# Mutating a nanobody against Tax1-binding protein 3

The starting design is a 115-residue nanobody that sits against strands, loops and a short stretch of helix on Tax1-binding protein 3, a small PDZ-domain protein.

Target sequence: MASYTPGESFSTVVECIEVRKLRQGDNLILGFSIGGGIDQDPGQNPYSMDKSDKGVYVTKVALGGPADLAGLKIGDKIMQVNGWDMTMVTHDQARKKLTKKNEEAVRLLVTRKSLQNVVHHAQLC

Starting nanobody: QLQLVESGGGLVQAGGSMRLSCAASRNIIFYGMGWHRQAPGKQRELVAKIYDDNTLYADSVKGRFTISRDNTKNTVYLQMNSLKVEDTAVYYCAASNLRTLETYWGQGTQVTVSS

The two are predicted to dock like this:
């Protein structure tokens, strides 16, 4: 009799997520926060299996805010913002790339852990 | 520091309508707002979210429920039409400050749909 493989394993899913900023007065609001950057202790990242990963990751998402409605999740690793590389930047550089006042939206290329074994390529970012 | 008070719940017959209200103690323009529900023995689930003019609905309520807000009254509404027995749950209002990312929950209001 054939046996069936028990359980599920994690895989990395690539997502393209567009967050349209909410204007409140002079401020453009995204509704999420980040951790990481090359100047940060990578051991502080609770979401990465690789504790030497100095990437930028999502730490909080405001319920019902722009990022939440766009589908961004806590623990997502941000690879690009509007085409700009986020994998080799300081924390402050990452924050600045997300908060440019002349950009009404950010298109985020992210990677995410999933229980599914299928990798989805986000070719249209 | 934000207080949320739900009202409008109660008993309604299947096929009926009901409107829930969530009054906030502060100006809601700085918050993302939503409704969640929890039926007995089930996990709490999203019903609807709103920020500015953007809305999102759970598939189970699309076309039947409408979330809206009135910034002048600091109030968020959930209009529930064509109610089904499976809509029976405690309904919670939630708000997240869009800058600080803090989330606040109301105490909930019971909605019971009888056949």

Every structure and outcome here comes from computation, not from measurement. Residues are numbered sequentially along each chain, without an antibody numbering scheme.

The binder's CDR3 loop rests Leu101 on target Gly31, Phe32, Ser33, Lys60 and Ala62, and Arg99 on target Asn27 and Ile29. Binder Ser96 lies against target Ala62 and Leu63 and hydrogen-bonds to the backbone of that leucine, which framework residues His36 and Trp105 also touch.

In CDR2, Lys49 forms a salt bridge with target Asp68, while Tyr51 covers a patch that includes target Leu22 and Leu69. In CDR1, the binder's own Ile29 makes a backbone hydrogen bond to target Gln24. Each new design is built from the best so far, called the working design, and compared with it.

## Alanine in place of Leu101

Introduced into this binder, alanine in place of Leu101 is a predicted improvement for binding. Alanine gives up target Gly31 and Ser33, keeps Phe32, Lys60 and Ala62, and adds Val61. Beside it, binder Thr100 gains a backbone hydrogen bond to target Ser33, and binder Glu102 gains a salt bridge with target Lys60. The smaller side chain may let CDR3 settle closer to the target's strands.

In CDR2, Lys49 trades target Gly64 and Leu69 for Leu63, and binder Leu56 also leaves Leu69. Ala101 is carried forward.

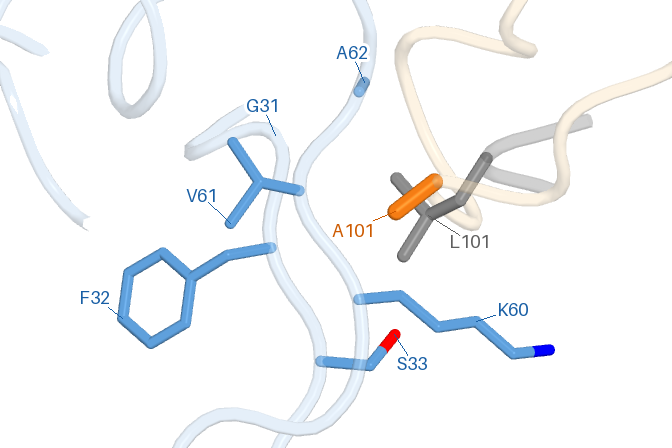
Alanine (orange) in place of binder Leu101 (gray), with target Gly31, Phe32, Ser33, Lys60, Val61 and Ala62 in blue. Only one of the repeated predictions is pictured each time, with dashes for its possible hydrogen bonds; the discussion ignores those that don't recur across predictions.

## Alanine in place of Gly32, tyrosine in place of Arg99

The design with alanine in place of Gly32 and tyrosine in place of Arg99 is predicted to bind far less strongly. In the working design, Gly32 of CDR1 just grazes target Leu63, and binder Arg99 leans on target Ile29. The variant cannot be placed reliably on the target, so its contacts are unknown, and neither mutation can be blamed alone.

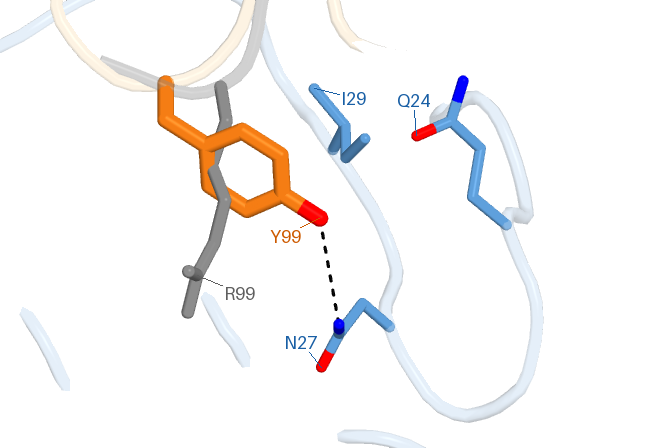
Tyrosine in place of binder Arg99, with target Gln24, Asn27 and Ile29.

## Methionine in place of Gly32

The computed binding verdict on methionine in place of Gly32 is much worse. A long side chain now sits where the binder had none, close to target Leu63, and no dependable model of the complex emerges. Glycine's faint contact may understate its role, if it leaves the space that the target's leucine needs.

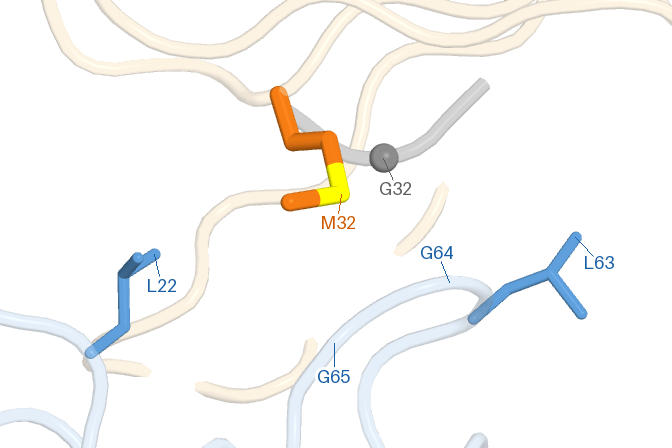
Methionine in place of binder Gly32, with target Leu22, Leu63, Gly64 and Gly65.

## Tryptophan in place of Arg99

Given tryptophan in place of Arg99, the binder is expected to fall far short of the working design. Arginine lies against target Ile29, whereas the tryptophan design has no clear binding position. A rigid double ring may fit this edge of the site less easily than a flexible chain with a polar tip.

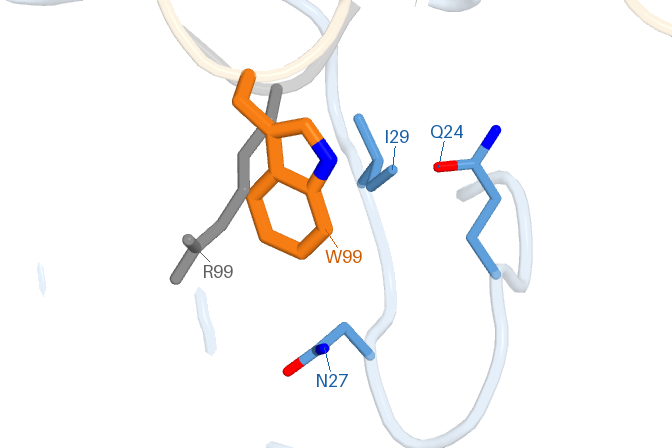
Tryptophan in place of binder Arg99, with target Gln24, Asn27 and Ile29.

## Isoleucine in place of Ser96, tryptophan in place of Asn97

Isoleucine in place of Ser96, together with tryptophan in place of Asn97, severely compromises predicted affinity. Of these CDR3 residues, Ser96 hydrogen-bonds to the backbone of target Leu63, and Asn97 only brushes target Ala62. Both replacements are bulkier and more hydrophobic, and isoleucine has no hydroxyl to offer. Crowding or a lost bond could be responsible, but the modelled complex is too uncertain to tell.

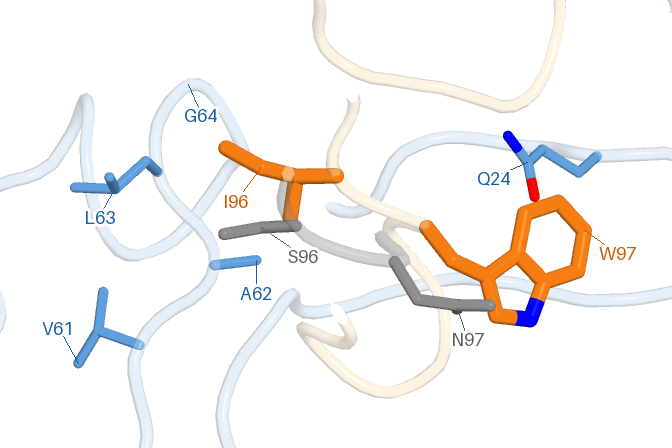
Isoleucine and tryptophan in place of binder Ser96 and Asn97, with target Gln24, Val61, Ala62, Leu63 and Gly64.

## Glycine in place of Phe30, isoleucine in place of Ser96

Against the target, the design with glycine in place of Phe30 and isoleucine in place of Ser96 is predicted to perform far worse than the working design. It loses a CDR1 ring that skims target Gln24, along with the serine bonded to target Leu63, and finds no convincing fit. Ile96 is common to this design and the previous one, which makes it a suspect without isolating it.

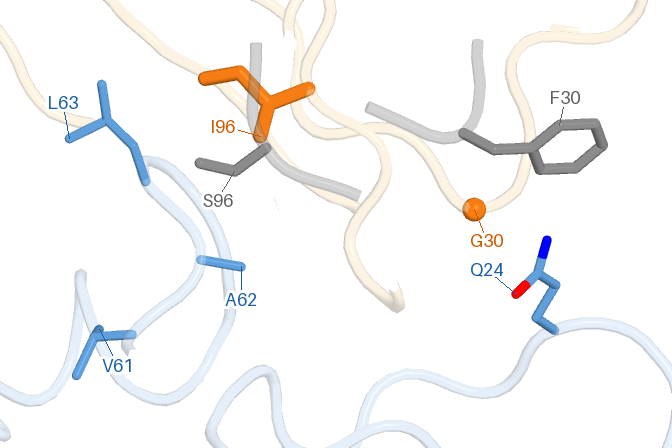
Glycine and isoleucine in place of binder Phe30 and Ser96, with target Gln24, Val61, Ala62 and Leu63.

## Valine in place of Ala94

In this binder, valine in place of Ala94 is a large setback for predicted binding. Ala94, at the base of CDR3, makes only glancing contact with target Leu63, yet with valine the binder's placement becomes unreliable. The space around that leucine may be too tight even for two extra methyl groups.

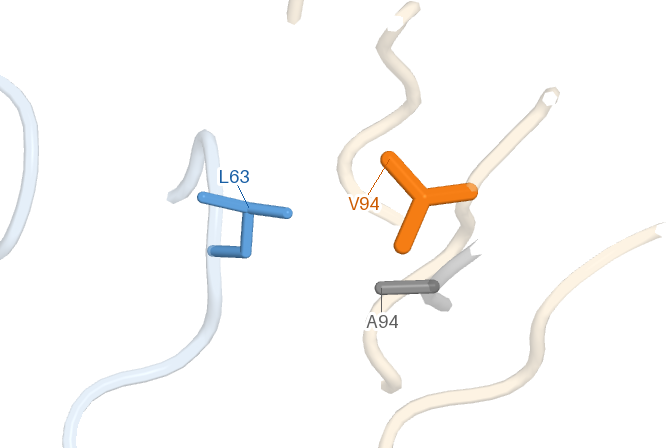
Valine in place of binder Ala94, with target Leu63.

## Valine in place of Leu98

The design with valine in place of Leu98 probably binds far less strongly, according to the prediction. This CDR3 leucine lightly touches a broad patch of the target: Leu22, Gln24, Ile29, Gly31 and Ala62 through Gly65. Valine is shorter and branches nearer the backbone, so it may fill that space poorly or reshape the loop. There is no trustworthy structure to decide between these readings.

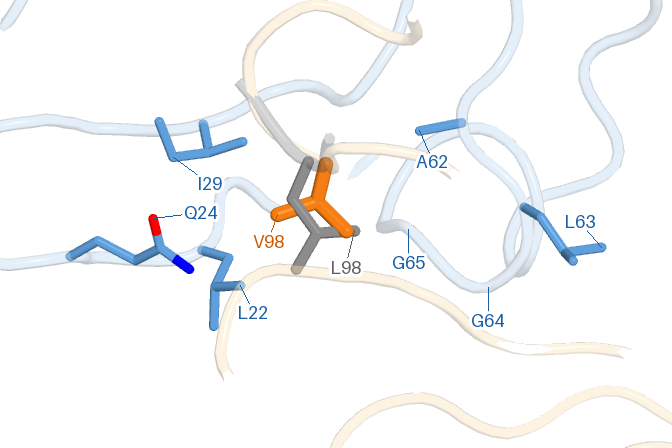
Valine in place of binder Leu98, with target Leu22, Gln24, Ile29 and Ala62 through Gly65.

## Arginine in place of Ile29, leucine in place of Ala101

For arginine in place of binder Ile29 with leucine in place of Ala101, the verdict is sharply worsened predicted binding. Binder Ile29 has no consistent target contact in the working design, while Ala101 nestles against target Phe32 and Lys60 through Ala62. Restoring leucine undoes the earlier gain, but the arginine may add a cost of its own. With no credible placement for the variant, contacts cannot settle this.

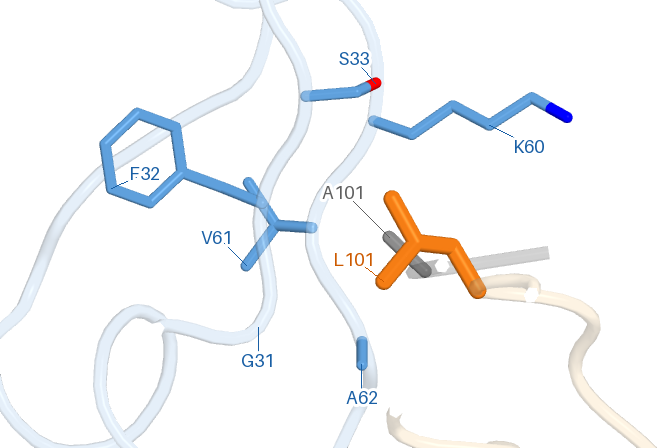
Leucine in place of binder Ala101, with target Gly31 through Ser33 and Lys60 through Ala62.

## Aspartate in place of Gly32

With aspartate in place of Gly32, the binder is expected to lag far behind the working design. Glycine's slight contact with target Leu63 gives way to a poorly defined complex. A charge beside leucine could be costly, but uncharged methionine also fares badly here, so lack of room is the simpler inference.

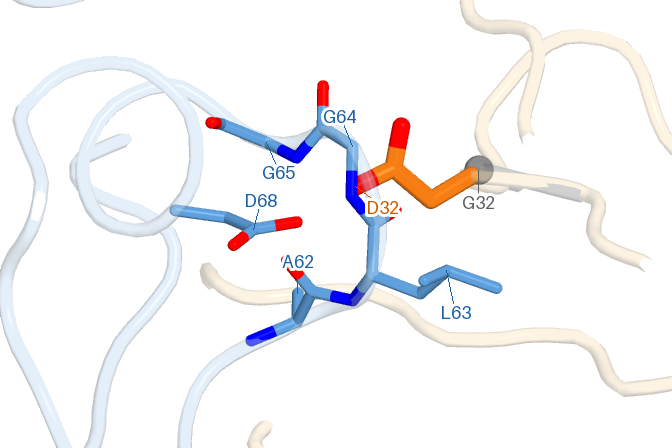
Aspartate in place of binder Gly32, laid onto the working design's pose, with target Ala62 through Gly65 and Asp68.

## Arginine in place of Lys49, aspartate in place of Asn97

Arginine in place of Lys49, combined with aspartate in place of Asn97, greatly reduces modelled affinity. Binder Lys49 touches target Leu63 and pairs with Asp68, and binder Asn97 lies at the fringe of target Ala62. One mutation keeps a positive charge but changes its shape, while the other adds a negative charge. The variant's position is unresolved, and either could be the cause.

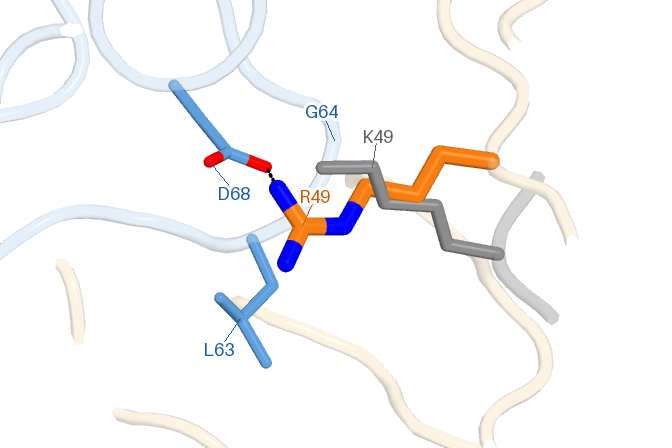
Arginine in place of binder Lys49, with target Leu63, Gly64 and Asp68.

## Valine in place of Gly32, histidine in place of Arg99

Against the target, the design with valine in place of Gly32 and histidine in place of Arg99 performs far worse in the prediction. Valine adds bulk near target Leu63, and histidine shortens the side chain that reaches target Ile29. No reliable new contacts can be read. The result agrees with the single mutations at both positions, though it cannot apportion the loss.

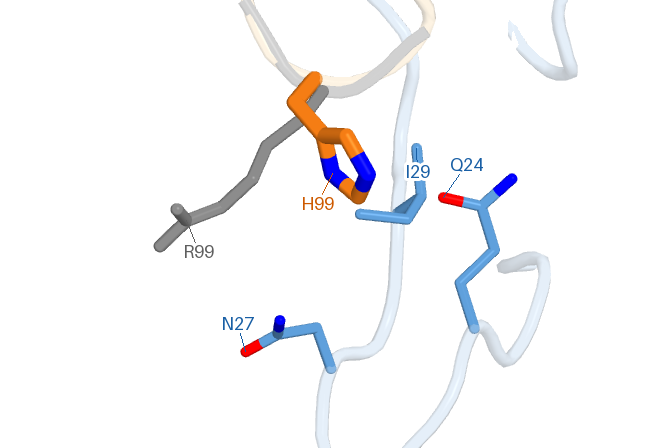
Histidine in place of binder Arg99, laid onto the working design's pose, with target Gln24, Asn27 and Ile29.

## Leucine in place of Ala101, glycine in place of Glu102

Introduced together, leucine in place of Ala101 and glycine in place of Glu102 are a major predicted setback for binding. The first restores bulk beside target Phe32, and the second removes the salt bridge to target Lys60 and may loosen CDR3. The binder no longer has a well-defined seat, plausibly because this stretch loses both its close fit and its charge pairing.

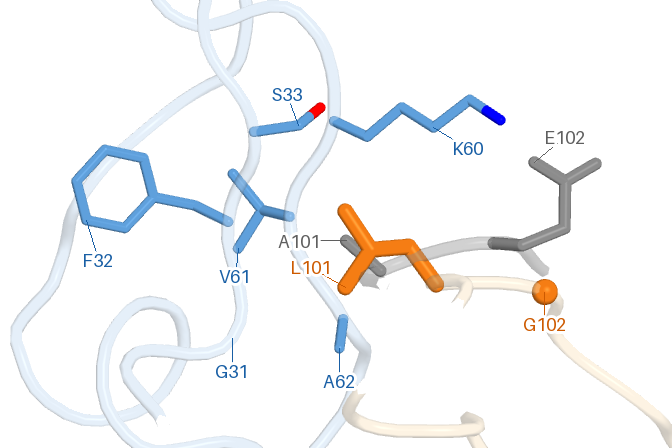
Leucine and glycine in place of binder Ala101 and Glu102, with target Gly31 through Ser33 and Lys60 through Ala62.

## Leucine in place of Phe30, aspartate in place of Glu102

The design with leucine in place of Phe30 and aspartate in place of Glu102 is predicted to bind more strongly. Binder Leu30 rests against target Gln24, which phenylalanine hardly touches. Binder Asp102 keeps the salt bridge with target Lys60 using a shorter side chain, which may have less freedom to lose on binding. Either mutation could supply the gain, and both enter the working design.

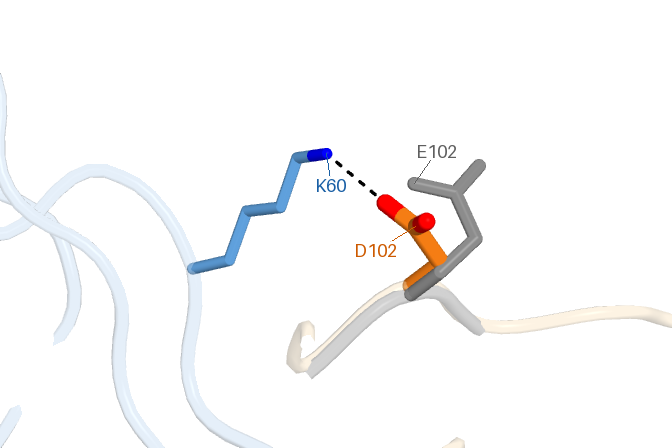
Aspartate in place of binder Glu102, with target Lys60.

## Tyrosine in place of Leu30, aspartate in place of Leu56

The computed verdict on tyrosine in place of Leu30 with aspartate in place of Leu56 is improved binding. Tyrosine keeps the contact with target Gln24, and its hydroxyl may suit those polar surroundings. Position 56 in CDR2 has no lasting target contact before or after. The contacts therefore do not explain the gain or show which mutation provides it. Both are carried forward.

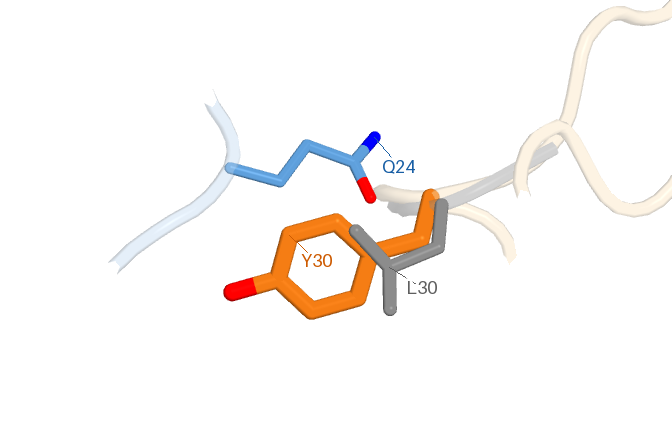
Tyrosine in place of binder Leu30, with target Gln24.

## Isoleucine in place of Ala101

Given isoleucine in place of Ala101, the binder is expected to fall far short of the working design. Isoleucine keeps alanine's contacts and adds target Gly31, and binder Leu98 now lies against target Gly65. However, binder Thr100 loses its backbone hydrogen bond to target Ser33. That bond is also absent with the original Leu101, suggesting that bulk here props the loop away from the strand. Extra contacts need not mean a better fit, and Ala101 stays.

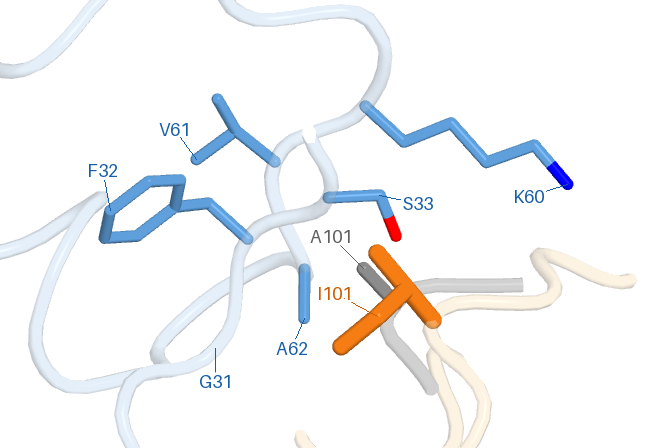
Isoleucine in place of binder Ala101, with target Gly31 through Ser33 and Lys60 through Ala62.

## The resulting design

The best design overall has tyrosine in place of Phe30, aspartate in place of Leu56, alanine in place of Leu101 and aspartate in place of Glu102. Its predicted binding is far better than that of the starting design, and its interface is modelled with confidence.

Final nanobody: QLQLVESGGGLVQAGGSMRLSCAASRNIIYYGMGWHRQAPGKQRELVAKIYDDNTDYADSVKGRFTISRDNTKNTVYLQMNSLKVEDTAVYYCAASNLRTADTYWGQGTQVTVSS

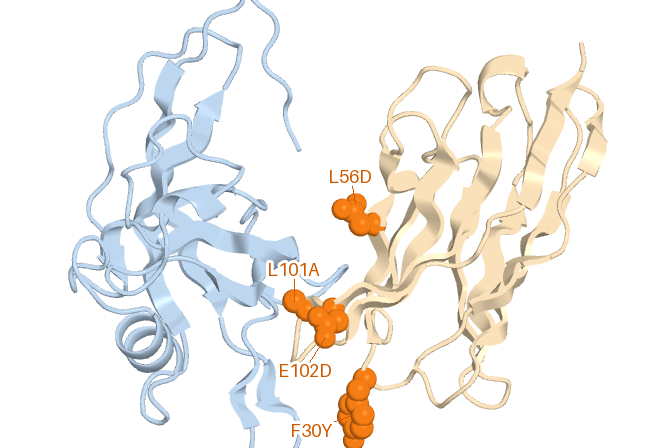
The whole final complex, with the target in pale blue, the binder in pale orange and the side chains that differ from the start as orange spheres.

## What this target wants from a binder

The predictions favor a CDR3 that lies close to the target's strands. That means a small alanine at binder position 101, a backbone hydrogen bond from Thr100 to target Ser33, and an acidic residue at 102 to pair with target Lys60. Leucine and isoleucine at 101 are disfavored.

Around target Leu63, they favor keeping the binder's His36, its small hydrogen-bonding Ser96 and its Lys49, which also pairs with target Asp68. Binder Gly32 and Ala94 are best left small and Leu98 left intact, since single mutations at these lightly touching positions carry large predicted costs.

Along the target's Leu22 to Ile29 segment, the favored design uses side chains with both nonpolar surface and a polar tip. Binder Tyr30 rests on target Gln24, and binder Tyr51 hydrogen-bonds to that glutamine while covering target Leu22. Binder Arg99 lies along target Ile29 and hydrogen-bonds to target Asn27, and every design with a ring in its place fares badly. Above all, the predictions favor preserving these polar bonds and avoiding added bulk where the two proteins already sit close.